A histidine near the start of the chain is the only aromatic residue in a site otherwise built largely from aliphatic and charged side chains. The site belongs to an ArsR family DNA-binding transcriptional regulator from Pseudonocardia, and its partner here is a three-helix minibinder of 89 residues. All structures and binding outcomes are computed, with none measured in the laboratory.

Target sequence: MGEQLSSHVADLVEDQPLDGVETVAGAAAELFKALADPLRLQLVGLARQAPDAELCFCDLIEAFPQPQSTLSHHLSVLVKAGVMSRERRGTWSWYRLEPDLVDQINDALSLDGMLHQLLRLEHADNPKLISRDGDLLSRCEPPESAEDDTERA

Starting binder: SLPDEEQVKGYLNMIKLMKRFLLLQLLEAESEEQKEKLRKNVEKGRKQANALYKVIEELAKDDPEAMKELEKVKKAFNKGMNEIEKHVQ

Co-folded model of the target and the binder:
């Protein structure tokens, strides 16, 4: 039973190849790019405190000094990344925070978060970063030969 | 556009890696406490994957090859989660 489960799990793990230059950090960076702006951080923070995590564009144009086109642009960046969703309700668009993608961002920064654990596993067998004996990052001590004028850092 | 293609690839790869991580946790789940944590992680993973599907669908709506890849990724993810759920009920 355990041997059959192990083999079956291995098949399920390997049934899809990763595409291109595949890093967990690269995938996660798309979510972080959406938050890399002071106004977008303000909009997300405001949405987190709002009822149902929703903001009406009408309230935003009154609350913020930026032009409507600037607010619309930044909200569109958040929607494109999936951090928010947009819904037209009569005259005004409403923007709702997407909690599951916000949770992915938190997961990258939490020690027990799933995305953080994926980042650790991606580097777990890189001999230049972490040895199995617990030695960390030993780039300043090159192996056996330093005959060249190689700079140590 | 090329930035959309890179974002789609990144999100697809995140779903594939989530599946691999959760399946490997199944092999390590021995105690009832570990199984309960894995159950919760599967539920969380399904929600996160569904949110990523929505973004990918919007970005790749005019790209039949990307949409075909998305359907394969959805199917494989669901199959993996179903397998975990069978073993950690």
């Amino acid at each position: 039973m355990g041997e059959q489960l192990s083999s079956h799990v291995a098949d399920l793990v390997e049934d899809q190849p990763l595409d291109g230059v595949e890093t967990v950090a690269g995938a996660a960076a798309e979510l972080f790019k959406a938050l890399a702006d002071p106004l977008r951080l303000q909009l997300v923070g405001l949405a987190r405190q709002a009822p149902d995590a929703e903001l009406c564009f009408c309230d935003l144009i009154e609350a913020f000094p930026q032009p409507q086109s600037t607010l619309s642009h930044h909200l569109s960046v958040l929607v494109k990344a999936g951090v928010m969703s947009r819904e037209r309700r009569g005259t005004w668009s409403w923007y709702r925070l997407e909690p599951d993608l916000v949770d992915q961002i938190n997961d990258a920064l939490s020690l027990d978060g799933m995305l953080h654990q994926l980042l650790r596993l991606e580097h777990a067998d890189n001999p230049k970063l972490i040895s199995r004996d617990g030695d960390l990052l030993s780039r300043c001590e090159p192996p056996e030969s330093a005959e060249d004028d190689t700079e140590r850092a | 556009s090329l930035p959309d293609e890179e974002q789609v690839k990144g999100y697809l790869n995140m779903i594939k890696l989530m599946k691999r991580f959760l399946l490997l946790q199944l092999l390590e789940a021995e105690s009832e406490e570990q199984k309960e944590k894995l159950r919760k992680n599967v539920e969380k993973g399904r929600k996160q994957a569904n949110a990523l599907y929505k973004v990918i669908e919007e970005l790749a709506k005019d790209d039949p090859e990307a949409m075909k890849e998305l359907e394969k990724v959805k199917k494989a993810f669901n199959k993996g989660m179903n397998e975990i759920e069978k073993h950690v009920q």

Each step edits the template, the best design so far. Were the starting binder to take on L23K and K44Q, the predicted result would be a large loss of binding. In the template, L23 rests against target L12 and V13, while K44 forms a salt bridge with target D107. The variant cannot be placed reliably. Charge in a nonpolar contact, loss of the ion pair, or both could be responsible.

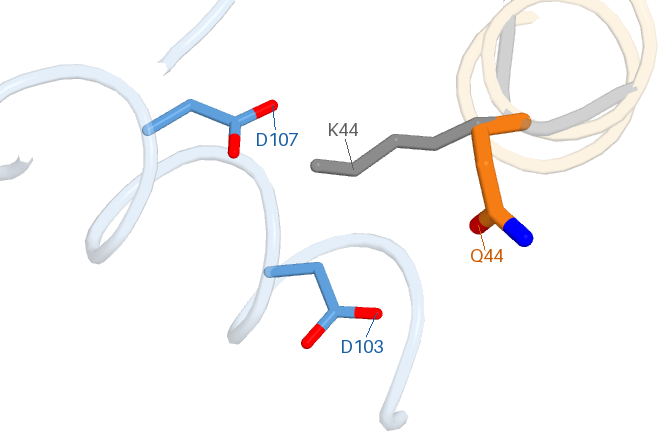
K44Q laid onto the template's pose near target D103 and D107, with the old side chain gray, the new one orange and target residues blue. Each close-up shows one of several predicted models, with close polar atoms joined by dashes; only those that persist from model to model count as bonds in the text.

Predicted binding after R20D deteriorates. Binder R20, on the first helix, lies against target V13 and hydrogen-bonds to the backbone of V13 and Q16. No dependable pose emerges for the aspartate variant, which probably misses arginine's reach and hydrogen-bond donors.

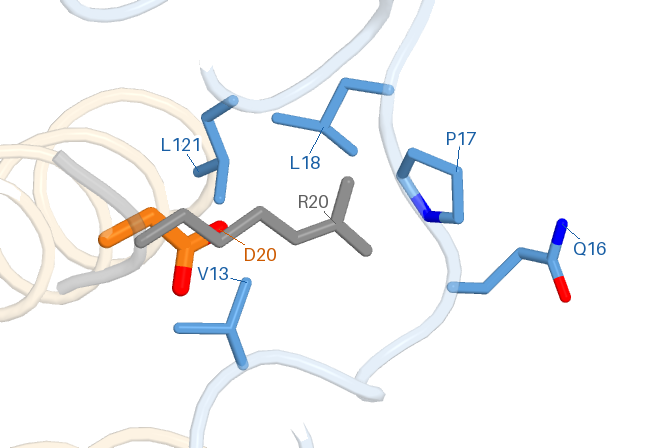
R20D with target V13, Q16, P17, L18 and L121.

In terms of modelled binding, F21S makes the binder superior to the template. Binder F21 sits against target M114, Q117 and L118, whereas serine only grazes Q117. Nearby, binder R20 trades its backbone hydrogen bonds for a salt bridge with target E14. Lost packing does not itself explain a gain, though removing the ring may let the helix settle differently. F21S is carried forward.

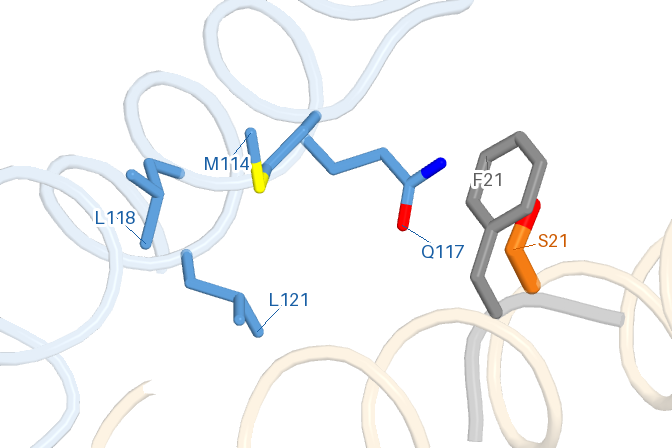
F21S with target M114, Q117, L118 and L121.

When V73Y is put into the binder's third helix, predicted affinity falls. Valine scarcely reaches target Q16, and tyrosine packs against it. Elsewhere, binder L2 and N13 lose hydrogen bonds while Q7 and Y11 gain them, so the contacts offer no clear cause.

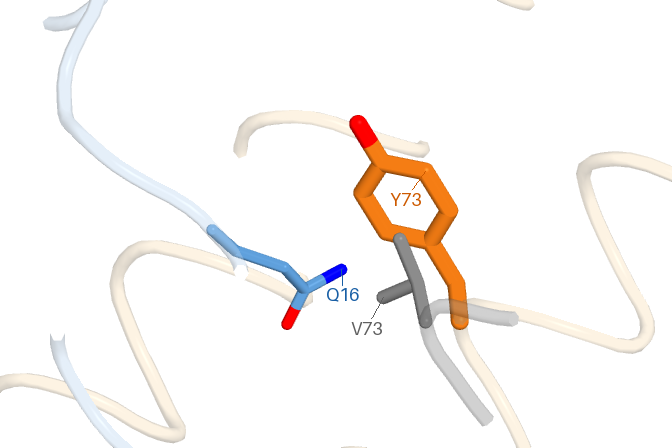
V73Y with target Q16.

For the variant combining E6K, Y11M and M14V, computed affinity declines sharply. Binder E6 only brushes target T23, but binder Y11 covers target A27 and L31, and binder M14 nestles among target V24, A27, A28 and M114. The variant's placement is uncertain. Disturbed hydrophobic packing is a reasonable explanation, although the edits cannot be separated.

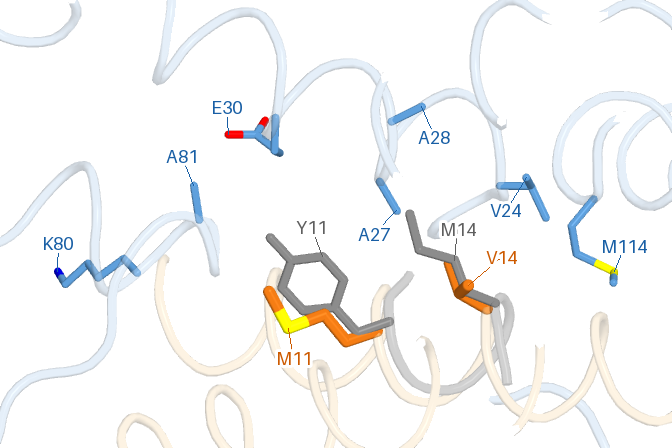
M14V and Y11M with target residues including V24, A27, A28 and M114.

In simulations of the complex, the variant with N13R, L26V and A51E binds far less favorably than the template. Binder N13 hydrogen-bonds to target T23 and the backbone of D19 and G20. Binder L26 lightly touches target L5 and V9, and binder A51 meets target D100 and L101. With no trustworthy new pose, one can only suggest that arginine fits poorly against the loop or that glutamate repels target D100.

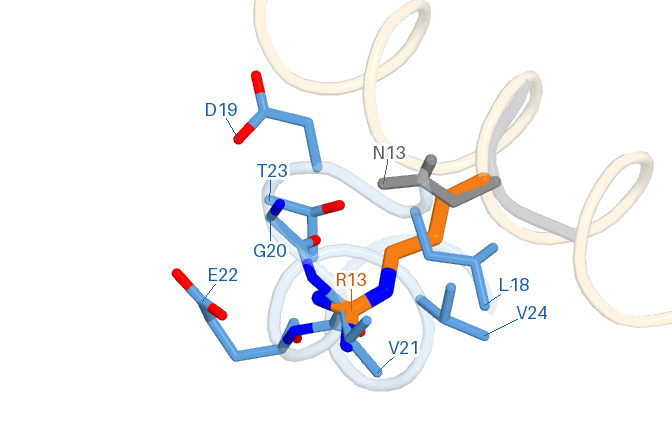
N13R laid onto the template's pose, with target residues L18 through V24.

Were the binder to take on K19Y and L24Y, the expected result would be an improvement in binding. Binder Y19 gives up lysine's salt bridge with target D15, keeps the hydrogen bond to the backbone of target L12, and leans on L12 and Q16. Binder L24 hardly reaches target V13, whereas tyrosine spans target V9, V13, L118 and L121. The rings plausibly cover this nonpolar surface more fully, and both edits join the template.

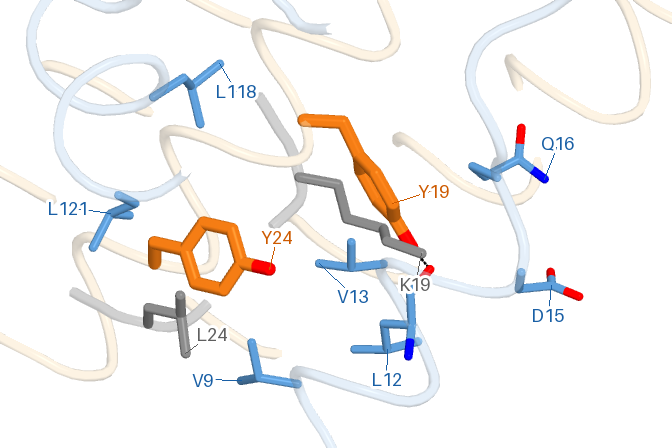
K19Y and L24Y with target V9, L12, V13, D15, Q16, L118 and L121.

Modelled binding after A51R remains comparable. On the binder's second helix, alanine touches target L101, while arginine pairs with target D100 and lies along Q104. Binder Y11 and M14 meanwhile lose their contacts with target A81 and L31, respectively, which may offset the new salt bridge. The template is unchanged.

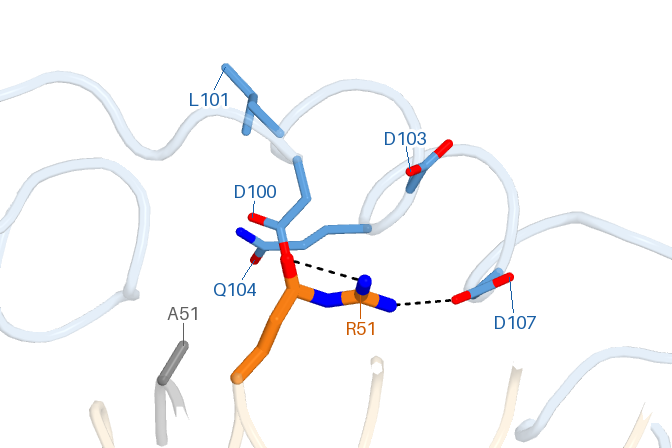
A51R with target D100, L101, D103, Q104 and D107.

In terms of predicted binding, G10E together with A51R makes the binder inferior to the template. Binder R51 again pairs with target D100. Binder G10 makes little contact, but glutamate presses against target G26, hydrogen-bonds to the backbone of target A27 and brings its charge close to target E30. Since A51R alone is neutral, G10E appears to be the liability in this setting, perhaps through repulsion.

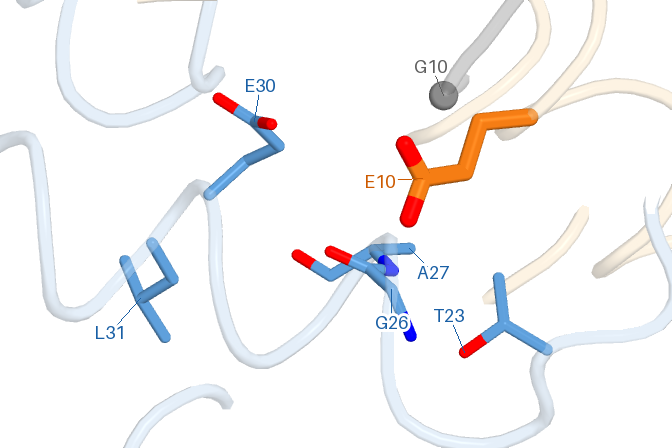
G10E with target T23, G26, A27, E30 and L31.

When L2P, R20A and S21A are put into the binder, computed affinity falls steeply. Binder L2 touches target K33, and binder R20 lies across target V13 and L18. In the current template, S21 contacts target M114 and L118 and hydrogen-bonds to Q117. The variant has no well-defined pose. The alanines probably strip useful contact from the first helix, though proline may also contribute.

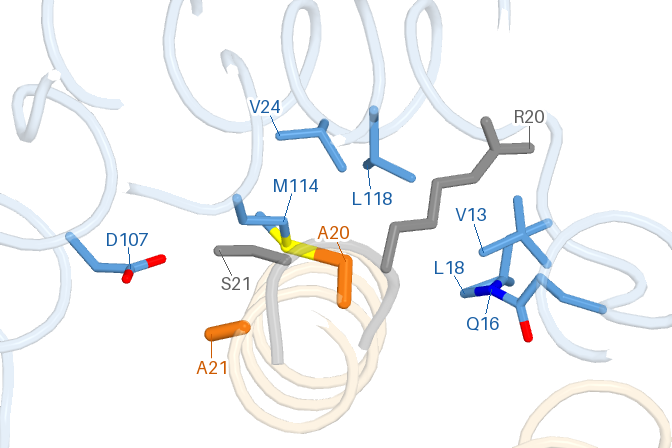
R20A and S21A with target residues including V13, L18, M114 and L118.

For the variant combining G10E, N13H and A51R, predicted affinity improves greatly. Binder N13 contacts target L18, A27 and the backbone of D19. With histidine the pose shifts: the new residue packs along target E22, T23 and V24, and hydrogen-bonds to the E22 backbone and to E122. Binder R51 pairs with target D100, and binder E10 remains near target E30.

Only N13H distinguishes this variant from the unfavorable G10E and A51R pair, so histidine makes the difference in this background. Its ring, able both to pack and to hydrogen-bond, may suit a spot where distant parts of the target chain meet. All three edits enter the template.

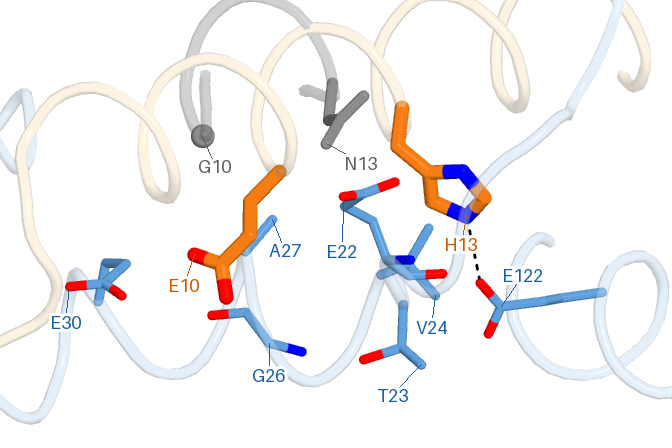
N13H and G10E with target E22, T23, V24, G26, A27, E30 and E122.

Were the binder to take on E83A, the modelled result would be a large loss of binding. From the third helix, binder E83 hydrogen-bonds to the site's histidine, target H8, and rests against H8 and L12. The alanine variant cannot be positioned with confidence. Because the edit stands alone, it suggests that this glutamate helps secure the target's first helix.

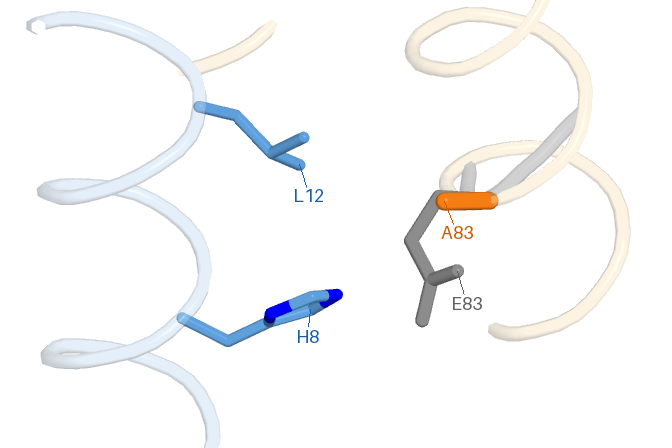
E83A laid onto the template's pose, with target H8 and L12.

Predicted binding after L2G, L26F and V73S deteriorates severely. Binder L2 and V73 only skim the target, while binder L26 packs against target L5. No reliable arrangement is found for the variant. Phenylalanine might crowd that contact, or the smaller residues might destabilize the binder, but the contacts do not settle the matter.

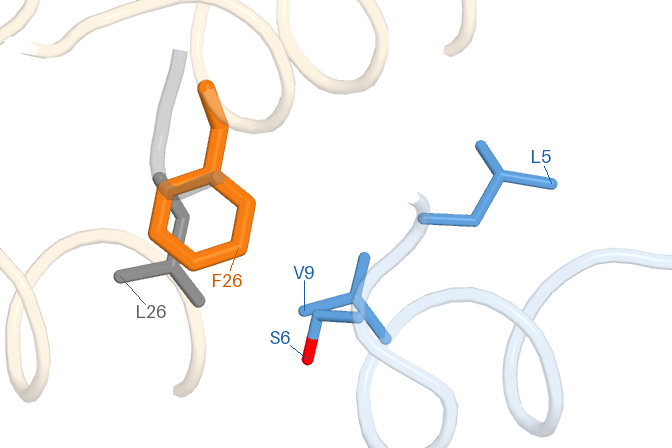
L26F with target L5, S6 and V9.

In terms of computed binding, the combination of D4F, K9E and R20L makes the binder far inferior to the template. Binder D4 forms a salt bridge with target K80, binder K9 lies against target E22, and binder R20 covers target V13 and L18. The new pose is unresolved. A broken ion pair, an acid beside an acid and a shorter reach at position 20 could each contribute.

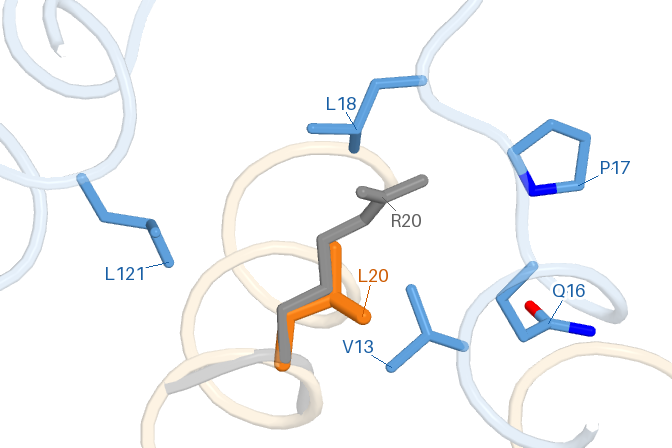
R20L laid onto the template's pose, with target V13, Q16, P17, L18 and L121.

In simulations, the variant with L17I and L27N binds much less favorably than the template. Binder L17 sits among target V24, L118, L121 and E122, and binder L27 against target L5, S6 and V9. The variant finds no convincing placement. Isoleucine's branching may fit poorly, and asparagine is a polar substitute on a mostly nonpolar patch, but neither edit is tested alone.

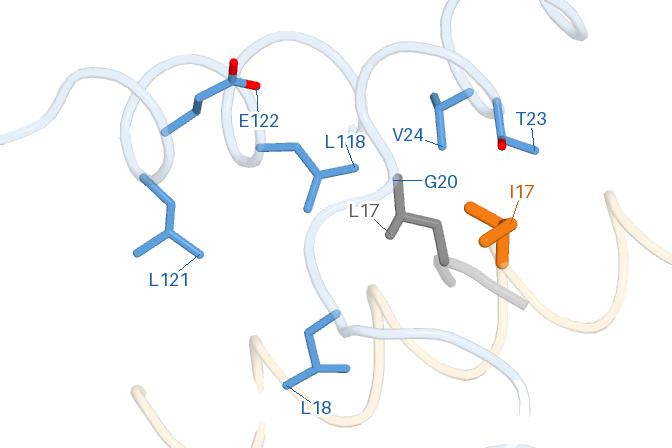
L17I with target residues including V24, L118, L121 and E122.

The best design overall carries G10E, N13H, K19Y, F21S, L24Y and A51R, and is predicted to bind far better than the starting binder.

Final binder: SLPDEEQVKEYLHMIKLMYRSLLYQLLEAESEEQKEKLRKNVEKGRKQANRLYKVIEELAKDDPEAMKELEKVKKAFNKGMNEIEKHVQ

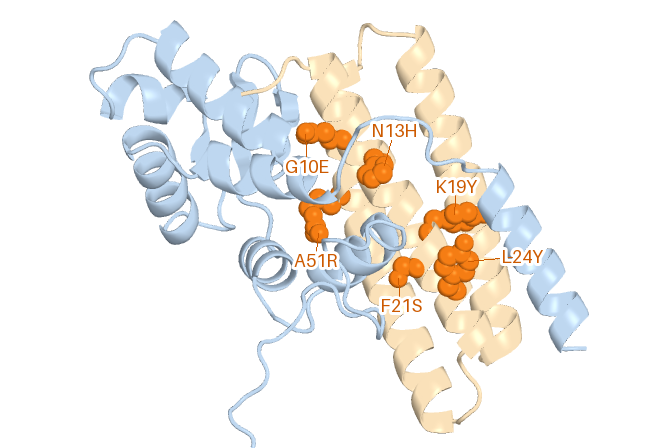
The whole final complex, with the target pale blue, the binder pale orange and side chains that differ from the start as orange spheres.

The predictions favor a binder whose first helix carries most of the interface. They favor histidine at position 13, reaching target E22 and E122, at least alongside binder E10 and R51. They prefer serine to phenylalanine at 21, tyrosines together at 19 and 24, and a retained arginine at 20. On the third helix, they favor glutamate at 83 to meet target H8. Combined edits suggest, less directly, keeping tyrosine at 11, methionine at 14 and leucines at 17, 23, 26 and 27.

The changes to avoid, by the same predictions, are shortening binder R20 or E83, placing tyrosine at 73 and, probably, putting polar side chains at 23 or 27. Charge pairing with target K80 and D100 is compatible with the best design, but an added salt bridge alone need not improve predicted binding.